Scientist: The target is an integrase catalytic domain-containing protein from the Terrabacteria group, possibly just one domain of it.

Its sequence is: MSAQLQNRGYHVGRRKAHRYMNEMDIYPIYPKMNLSKRMQQAKACPYLLRNAVIDAPNQGWSIDITYIPIRHGFLYLTAVIDWYSRCIVGWEVDDTLDTRMVINALKKAFAVSKPQILNSDQGCQFTSQQYVDFVKENGIRQSMDGKSRWADNIMIERWFRSFKYEEAYLTLYNNIKEARSAIGRYVHTYNFERCHSALDYKTPAECYYPAMLLPYVA

The 69-residue minibinder starts as: DKIKDFIRHLLELAREEQKKIRESDDDDSEETKKDKFDLKFALNEIKQMIEDNPDAKDLQDEYDELVAQ

Predicted starting complex, target first:
């Protein structure tokens, strides 16, 4: 279930979109019943990132899910981004939408490091008990975006939009194997070859990894 | 233009999902639940892509017909 689609409503509700057209590069609505409110309150974590100073890798990560249309159907892409470096530290693609693919993306990122704070939207994959327990067992403070236009998920949403318009929307994948291969190449290029003015023209990988490790993780 | 071609393909996928849902006898099956998610996603993505790409405005009527069904 796409966090953007499912979190913003069912059938009639629509996501309120905030656009930072002059400040950002290329970059991109359900019945809220008392039970849903209680579930979100019971599983929701405090929003911790509004007051955080982000000056090093692994202080905060965002995780989110997007959909990738392919020739016959759809795939689901989970990606994890480090706020300081803008590095994609983990990702996973699958043809089923469940909590295990989200956990798998995090496990891949955990091969290198773990965040202090992990932010998501309020999608059902991120409010499930399995996910909440996994995050807690790993000593990570869970955060959910619910109240701010400067919510940390905007960075991962920008990344998804860039991926879609630079790659996925220009290449109609035939199957999951093609998509996984292409996503892997796109993530690698993004992390290791794309310079960002916001990073003083460094790549995400240069900002995420210690310099002595860059040749070995490339 | 490749973006408009992709939107046309999304419209085709959405019609296929809508047809599967209409032809299903079991609204509670996992297959039907997936089809409904995929349709919802496709419709939202088409809407967003048309909004983001002025050259795709001529596809708006096609989108509106699909939503009306």
């Amino acid at each position: 279930m796409s966090a953007q689609l499912q979190n913003r409503g069912y059938h009639v509700g629509r996501r309120k979109a905030h656009r930072y057209m002059n400040e950002m590069d290329i970059y991109p609505i359900y019945p809220k019943m008392n039970l849903s409110k209680r579930m979100q309150q019971a599983k929701a974590c405090p929003y911790l990132l509004r007051n955080a100073v982000i000056d090093a890798p692994n202080q905060g990560w965002s995780i989110d899910i997007t959909y990738i249309p392919i020739r016959h159907g759809f795939l689901y892409l989970t990606a994890v981004i480090d706020w300081y470096s803008r590095c994609i530290v983990g990702w996973e693609v699958d043809d089923t939408l469940d909590t295990r693919m989200v956990i798998n993306a995090l496990k891949k990122a955990f091969a290198v490091s773990k965040p202090q704070i992990l932010n998501s939207d309020q999608g059902c994959q991120f409010t499930s008990q399995q996910y909440v327990d996994f995050v807690k067992e790993n000593g990570i403070r869970q955060s959910m975006d619910g109240k701010s236009r400067w919510a940390d998920n905007i960075m991962i949403e920008r990344w998804f939009r860039s991926f879609k318009y630079e790659e996925a929307y220009l290449t109609l994948y035939n199957n999951i194997k093609e998509a996984r291969s292409a996503i892997g190449r796109y993530v690698h290029t993004y992390n290791f070859e794309r310079c960002h003015s916001a990073l003083d023209y460094k790549t995400p990988a240069e900002c995420y990894y210690p310099a002595m490790l860059l040749p070995y993780v490339a | 233009d490749k973006i408009k071609d992709f939107i046309r393909h999304l419209l085709e996928l959405a019609r296929e999902e809508q047809k599967k849902i209409r032809e299903s006898d079991d609204d509670d099956s996992e297959e039907t639940k997936k089809d409904k998610f995929d349709l919802k996603f496709a419709l939202n993505e088409i809407k967003q892509m048309i909004e983001d790409n002025p050259d795709a405005k001529d596809l708006q009527d096609e989108y509106d017909e699909l939503v009306a069904q």

What is the site like?

Colleague: The target's strands present Y67, P69, F74 and Y76, its helical parts add R161, K164, Y165, Y169 and L170, and loops complete the surface. Every structure and binding effect here is computed, not measured.

Scientist: What does the binder swap K2R do?

Colleague: K2, in helix 1, rests against target L170. With arginine, predicted binding is far weaker. R2 still meets L170, but the binder shifts and its F41 leaves target P69. The broader charged tip may fit awkwardly.

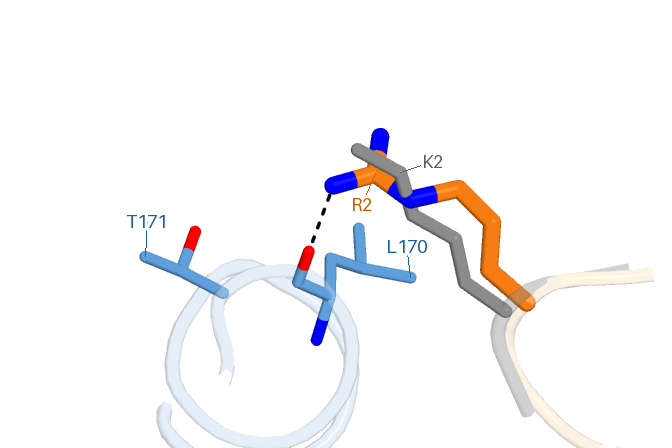
K2R near target L170 and T171, with the old side chain gray, the new one orange and target residues blue. Each close-up shows one of several predicted models, with close polar atoms joined by dashes; only those that persist from model to model count as bonds in the text.

Scientist: And F41D?

Colleague: F41, in helix 2, lies against target Y67, P69 and F74. The mutant is expected to be a much weaker binder, and no reliable bound arrangement emerges. Aspartate probably cannot replace a ring on that nonpolar patch.

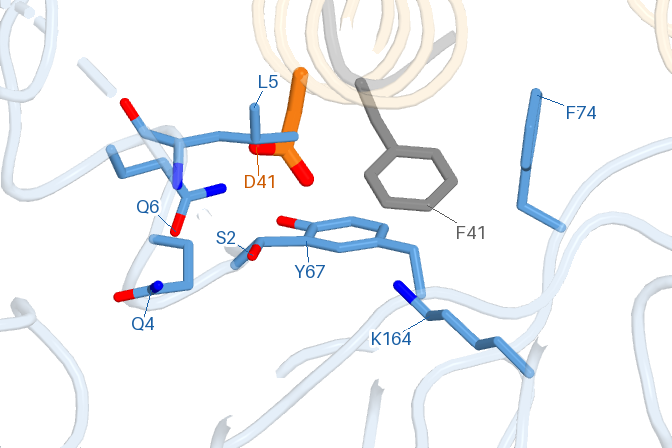
F41D overlaid on the parent pose, with target residues including Y67, F74 and K164.

Scientist: What about its neighbor, with K40W?

Colleague: K40 has no consistent contact with the target. Tryptophan is computed to be unfavorable. It reaches target Y30, outside the main site, and the binder moves, so the added contact may compromise the fit elsewhere.

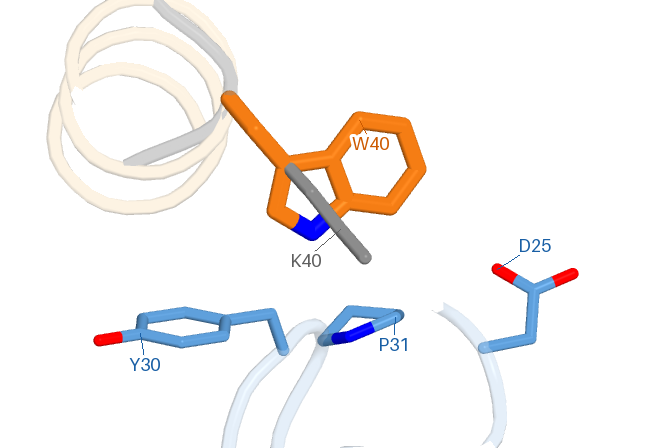
K40W with target D25, Y30 and P31.

Scientist: How does H9K fare?

Colleague: H9, in helix 1, hydrogen-bonds to the backbone of target I70 and R71 and nestles against R71 and L172. The mutant is predicted to bind far worse and cannot be placed with confidence. A flexible lysine probably cannot reproduce the ring's packing and bonding geometry.

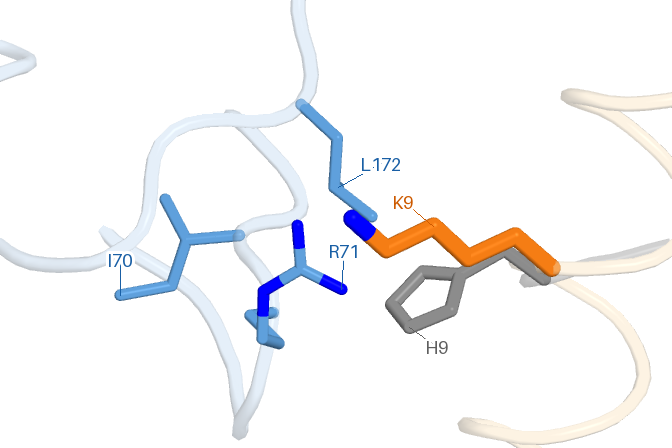
H9K overlaid on the parent pose, with target I70, R71 and L172.

Scientist: What happens with E45K?

Colleague: E45, in helix 2, forms a salt bridge with target K164, and both touches and hydrogen-bonds to Y169. Reversing its charge is expected to hurt greatly. The binding position becomes uncertain, plausibly because lysine faces a positive patch of the target.

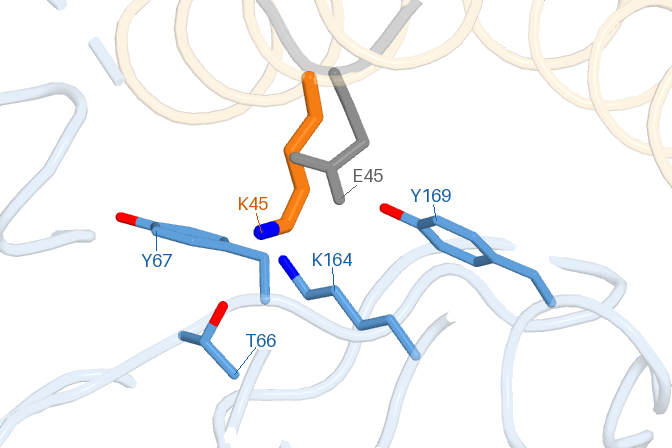
E45K overlaid on the parent pose, with target T66, Y67, K164 and Y169.

Scientist: And F37Q?

Colleague: F37, also in helix 2, has no stable partner on the target. Predicted binding is stronger, so F37Q enters the parent sequence, on which further swaps build. Q37 only grazes target L97. The binder resettles, its E17 meeting target F74 while its F41 leaves P69 and F74. Replacing an unused hydrophobic ring may help, though the contacts give no clear explanation.

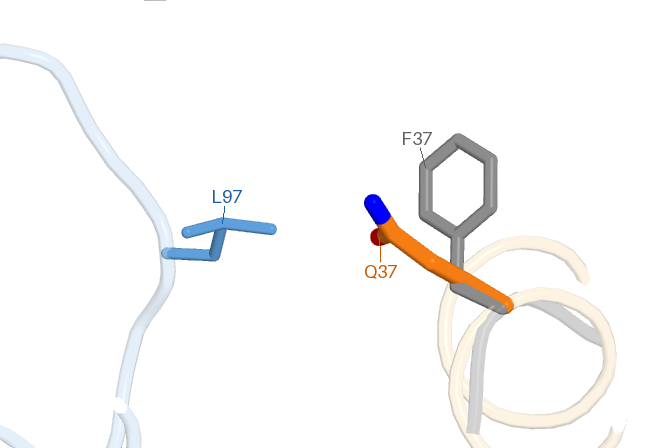
F37Q with target L97.

Scientist: What does F6Y do to that parent sequence?

Colleague: F6, in helix 1, sits among target P69, Y169 and L172. The swap is computed to be highly unfavorable. Y6 trades L172 for A168, and as the pose changes, binder I3 loses target Y169 and binder E17 loses target F74. The pocket seems to accommodate a hydroxyl poorly.

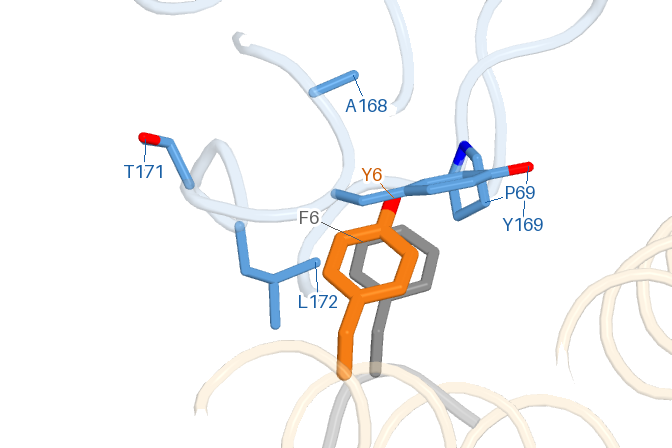
F6Y with target P69, A168, Y169, T171 and L172.

Scientist: How about F41Q?

Colleague: In this parent sequence, F41 contacts only target Y67. Predicted binding is much weaker with glutamine, and no dependable pose appears. Since neutral glutamine fares poorly as aspartate did, losing the ring is the likely shared cause.

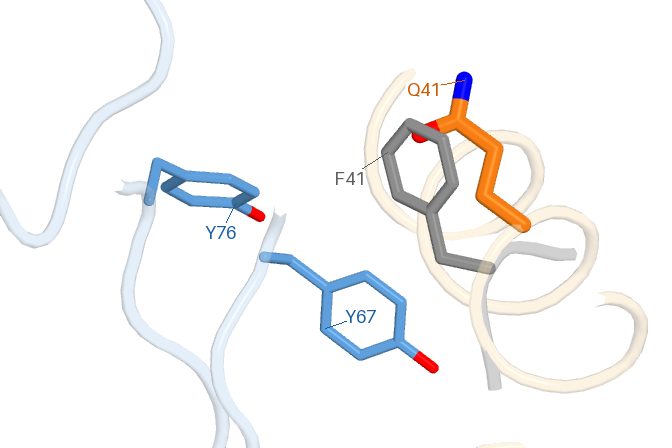
F41Q overlaid on the parent pose, with target Y67 and Y76.

Scientist: And N53L?

Colleague: N53, in a binder loop, hydrogen-bonds to target Y165. This mutant is expected to be a far weaker binder. Leucine finds no lasting contact, the binder shifts, and its K2 leaves target L170. Losing the polar link probably loosens this edge.

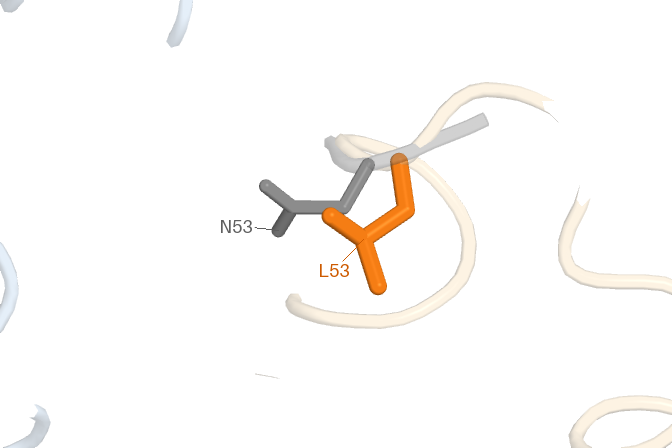
N53L, with no target residue close enough to draw.

Scientist: What comes of L43K?

Colleague: L43, in helix 2, makes no regular contact with the target. The mutant is predicted to bind far better, and L43K joins F37Q in the parent sequence. K43 has no steady partner either, but the pose changes. Binder L10 gains target F74, and binder K34 packs against and hydrogen-bonds to target Y76. Meanwhile, binder E45 loses its salt bridge to target K164, and binder D52 its hydrogen bond to target Y165. The benefit looks indirect, perhaps through how the helices settle.

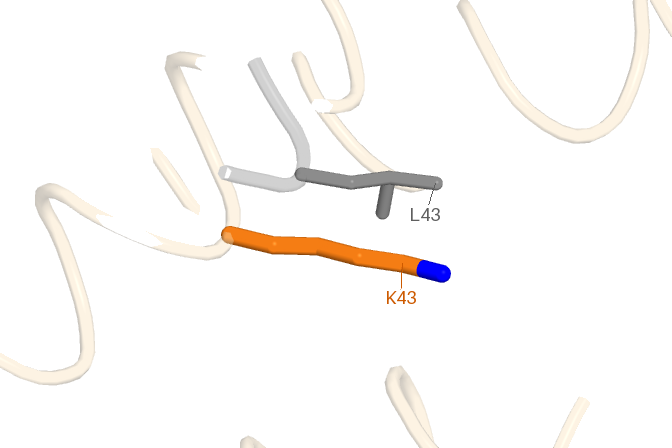
L43K, with no target residue near enough to show.

Scientist: What about L13W?

Colleague: L13, in helix 1, now fits against target P69, H72, G73 and F74. Tryptophan is expected to hurt badly. It keeps only F74, while binder H9 loses its backbone hydrogen bonds and binder E17 leaves target F74. Binder E45 and D52 regain their lost links, but the bulky ring probably pushes helix 1 off the target loop.

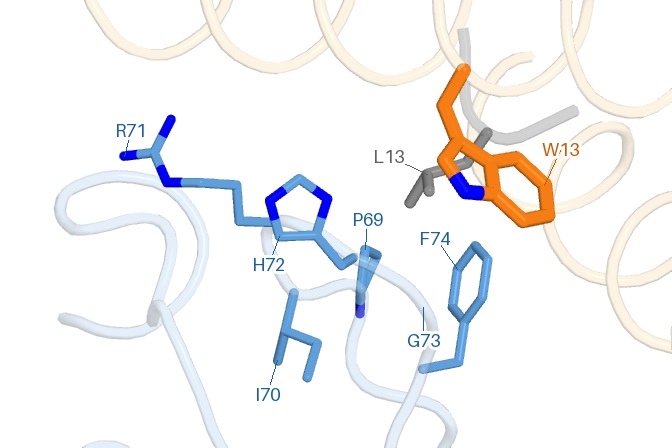
L13W with target residues P69 through F74.

Scientist: And N53Q?

Colleague: N53 still hydrogen-bonds to target Y165. Predicted binding is essentially unchanged, so the parent sequence keeps asparagine. Q53 merely brushes Y165. Set beside leucine, this suggests that polarity matters more here than that particular bond.

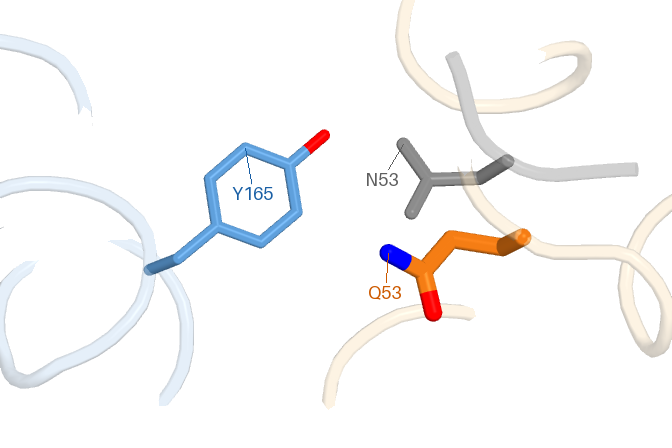
N53Q with target Y165.

Scientist: How does I3Y turn out?

Colleague: I3, in helix 1, touches target Y165, Y169 and L170. The mutant is predicted to bind worse. Y3 keeps those partners and hydrogen-bonds to the Y165 backbone, and binder E45 and D52 reconnect with target K164 and Y165, respectively. However, binder L10 loses target F74, so the larger ring may disturb packing farther along the helix.

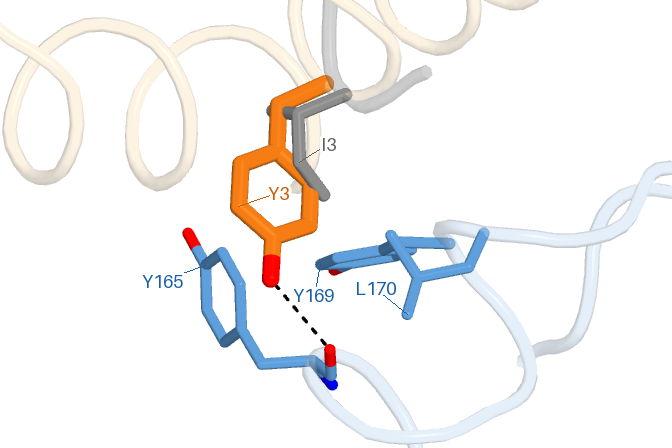
I3Y with target Y165, Y169 and L170.

Scientist: What does L13K do?

Colleague: It replaces the leucine lying against target P69, H72, G73 and F74. Predicted binding is far weaker, with no trustworthy placement. Burying a charge there is probably costly, and together with tryptophan it points to a need for a modest nonpolar side chain.

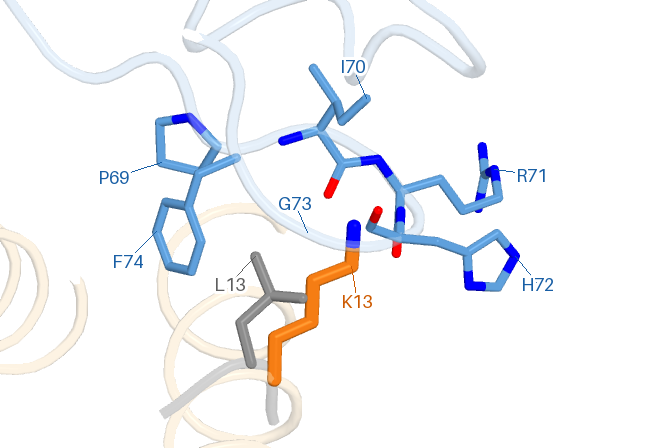
L13K overlaid on the parent pose, with target residues P69 through F74.

Scientist: And D38N?

Colleague: D38, in helix 2, leans on target F74 and hydrogen-bonds to Y76. The swap is expected to help and is kept. N38 preserves both contacts, while binder K34 moves its hydrogen bond from target Y76 to the backbone of target D95. A neutral amide may be easier to bury beside aromatic rings than a carboxylate.

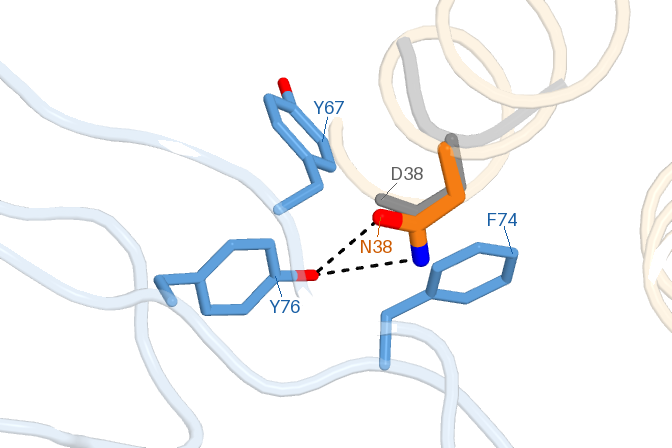
D38N with target Y67, F74 and Y76.

Scientist: Which design comes out best overall?

Colleague: The one carrying F37Q, D38N and L43K. It is predicted to bind far better than the start, with a confidently modelled interface.

Its sequence is: DKIKDFIRHLLELAREEQKKIRESDDDDSEETKKDKQNLKFAKNEIKQMIEDNPDAKDLQDEYDELVAQ

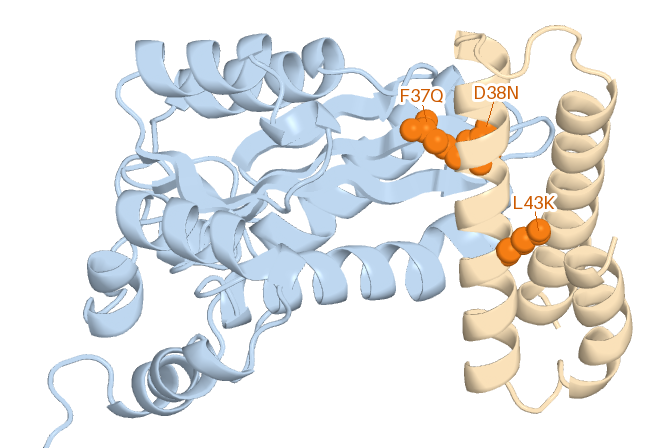
The final complex, with the target pale blue, the binder pale orange and the side chains changed by F37Q, D38N and L43K as orange spheres.

Scientist: So what does this target want from a binder?

Colleague: The predictions favor closely fitted nonpolar side chains. Binder I3, F6 and M49 cover the region around target Y165, Y169 and L170, while binder L10, L13 and F41 cover target P69 and F74. Among the binder's polar positions, they favor histidine at 9 for the target's loop backbone, a neutral amide at 38 for Y76, and an amide at 53 near Y165. They also favor glutamate at 45, which in the final model pairs with target R161 and Y169.

At the binder's margins, they prefer glutamine at 37 and lysine at 43 to the original hydrophobic residues. They disfavor extra bulk at 2, 3, 6, 13 or 40, lysine at 9, 13 or 45, leucine at 53, and polar replacements for the ring at 41. Additional contacts alone do not ensure stronger predicted binding.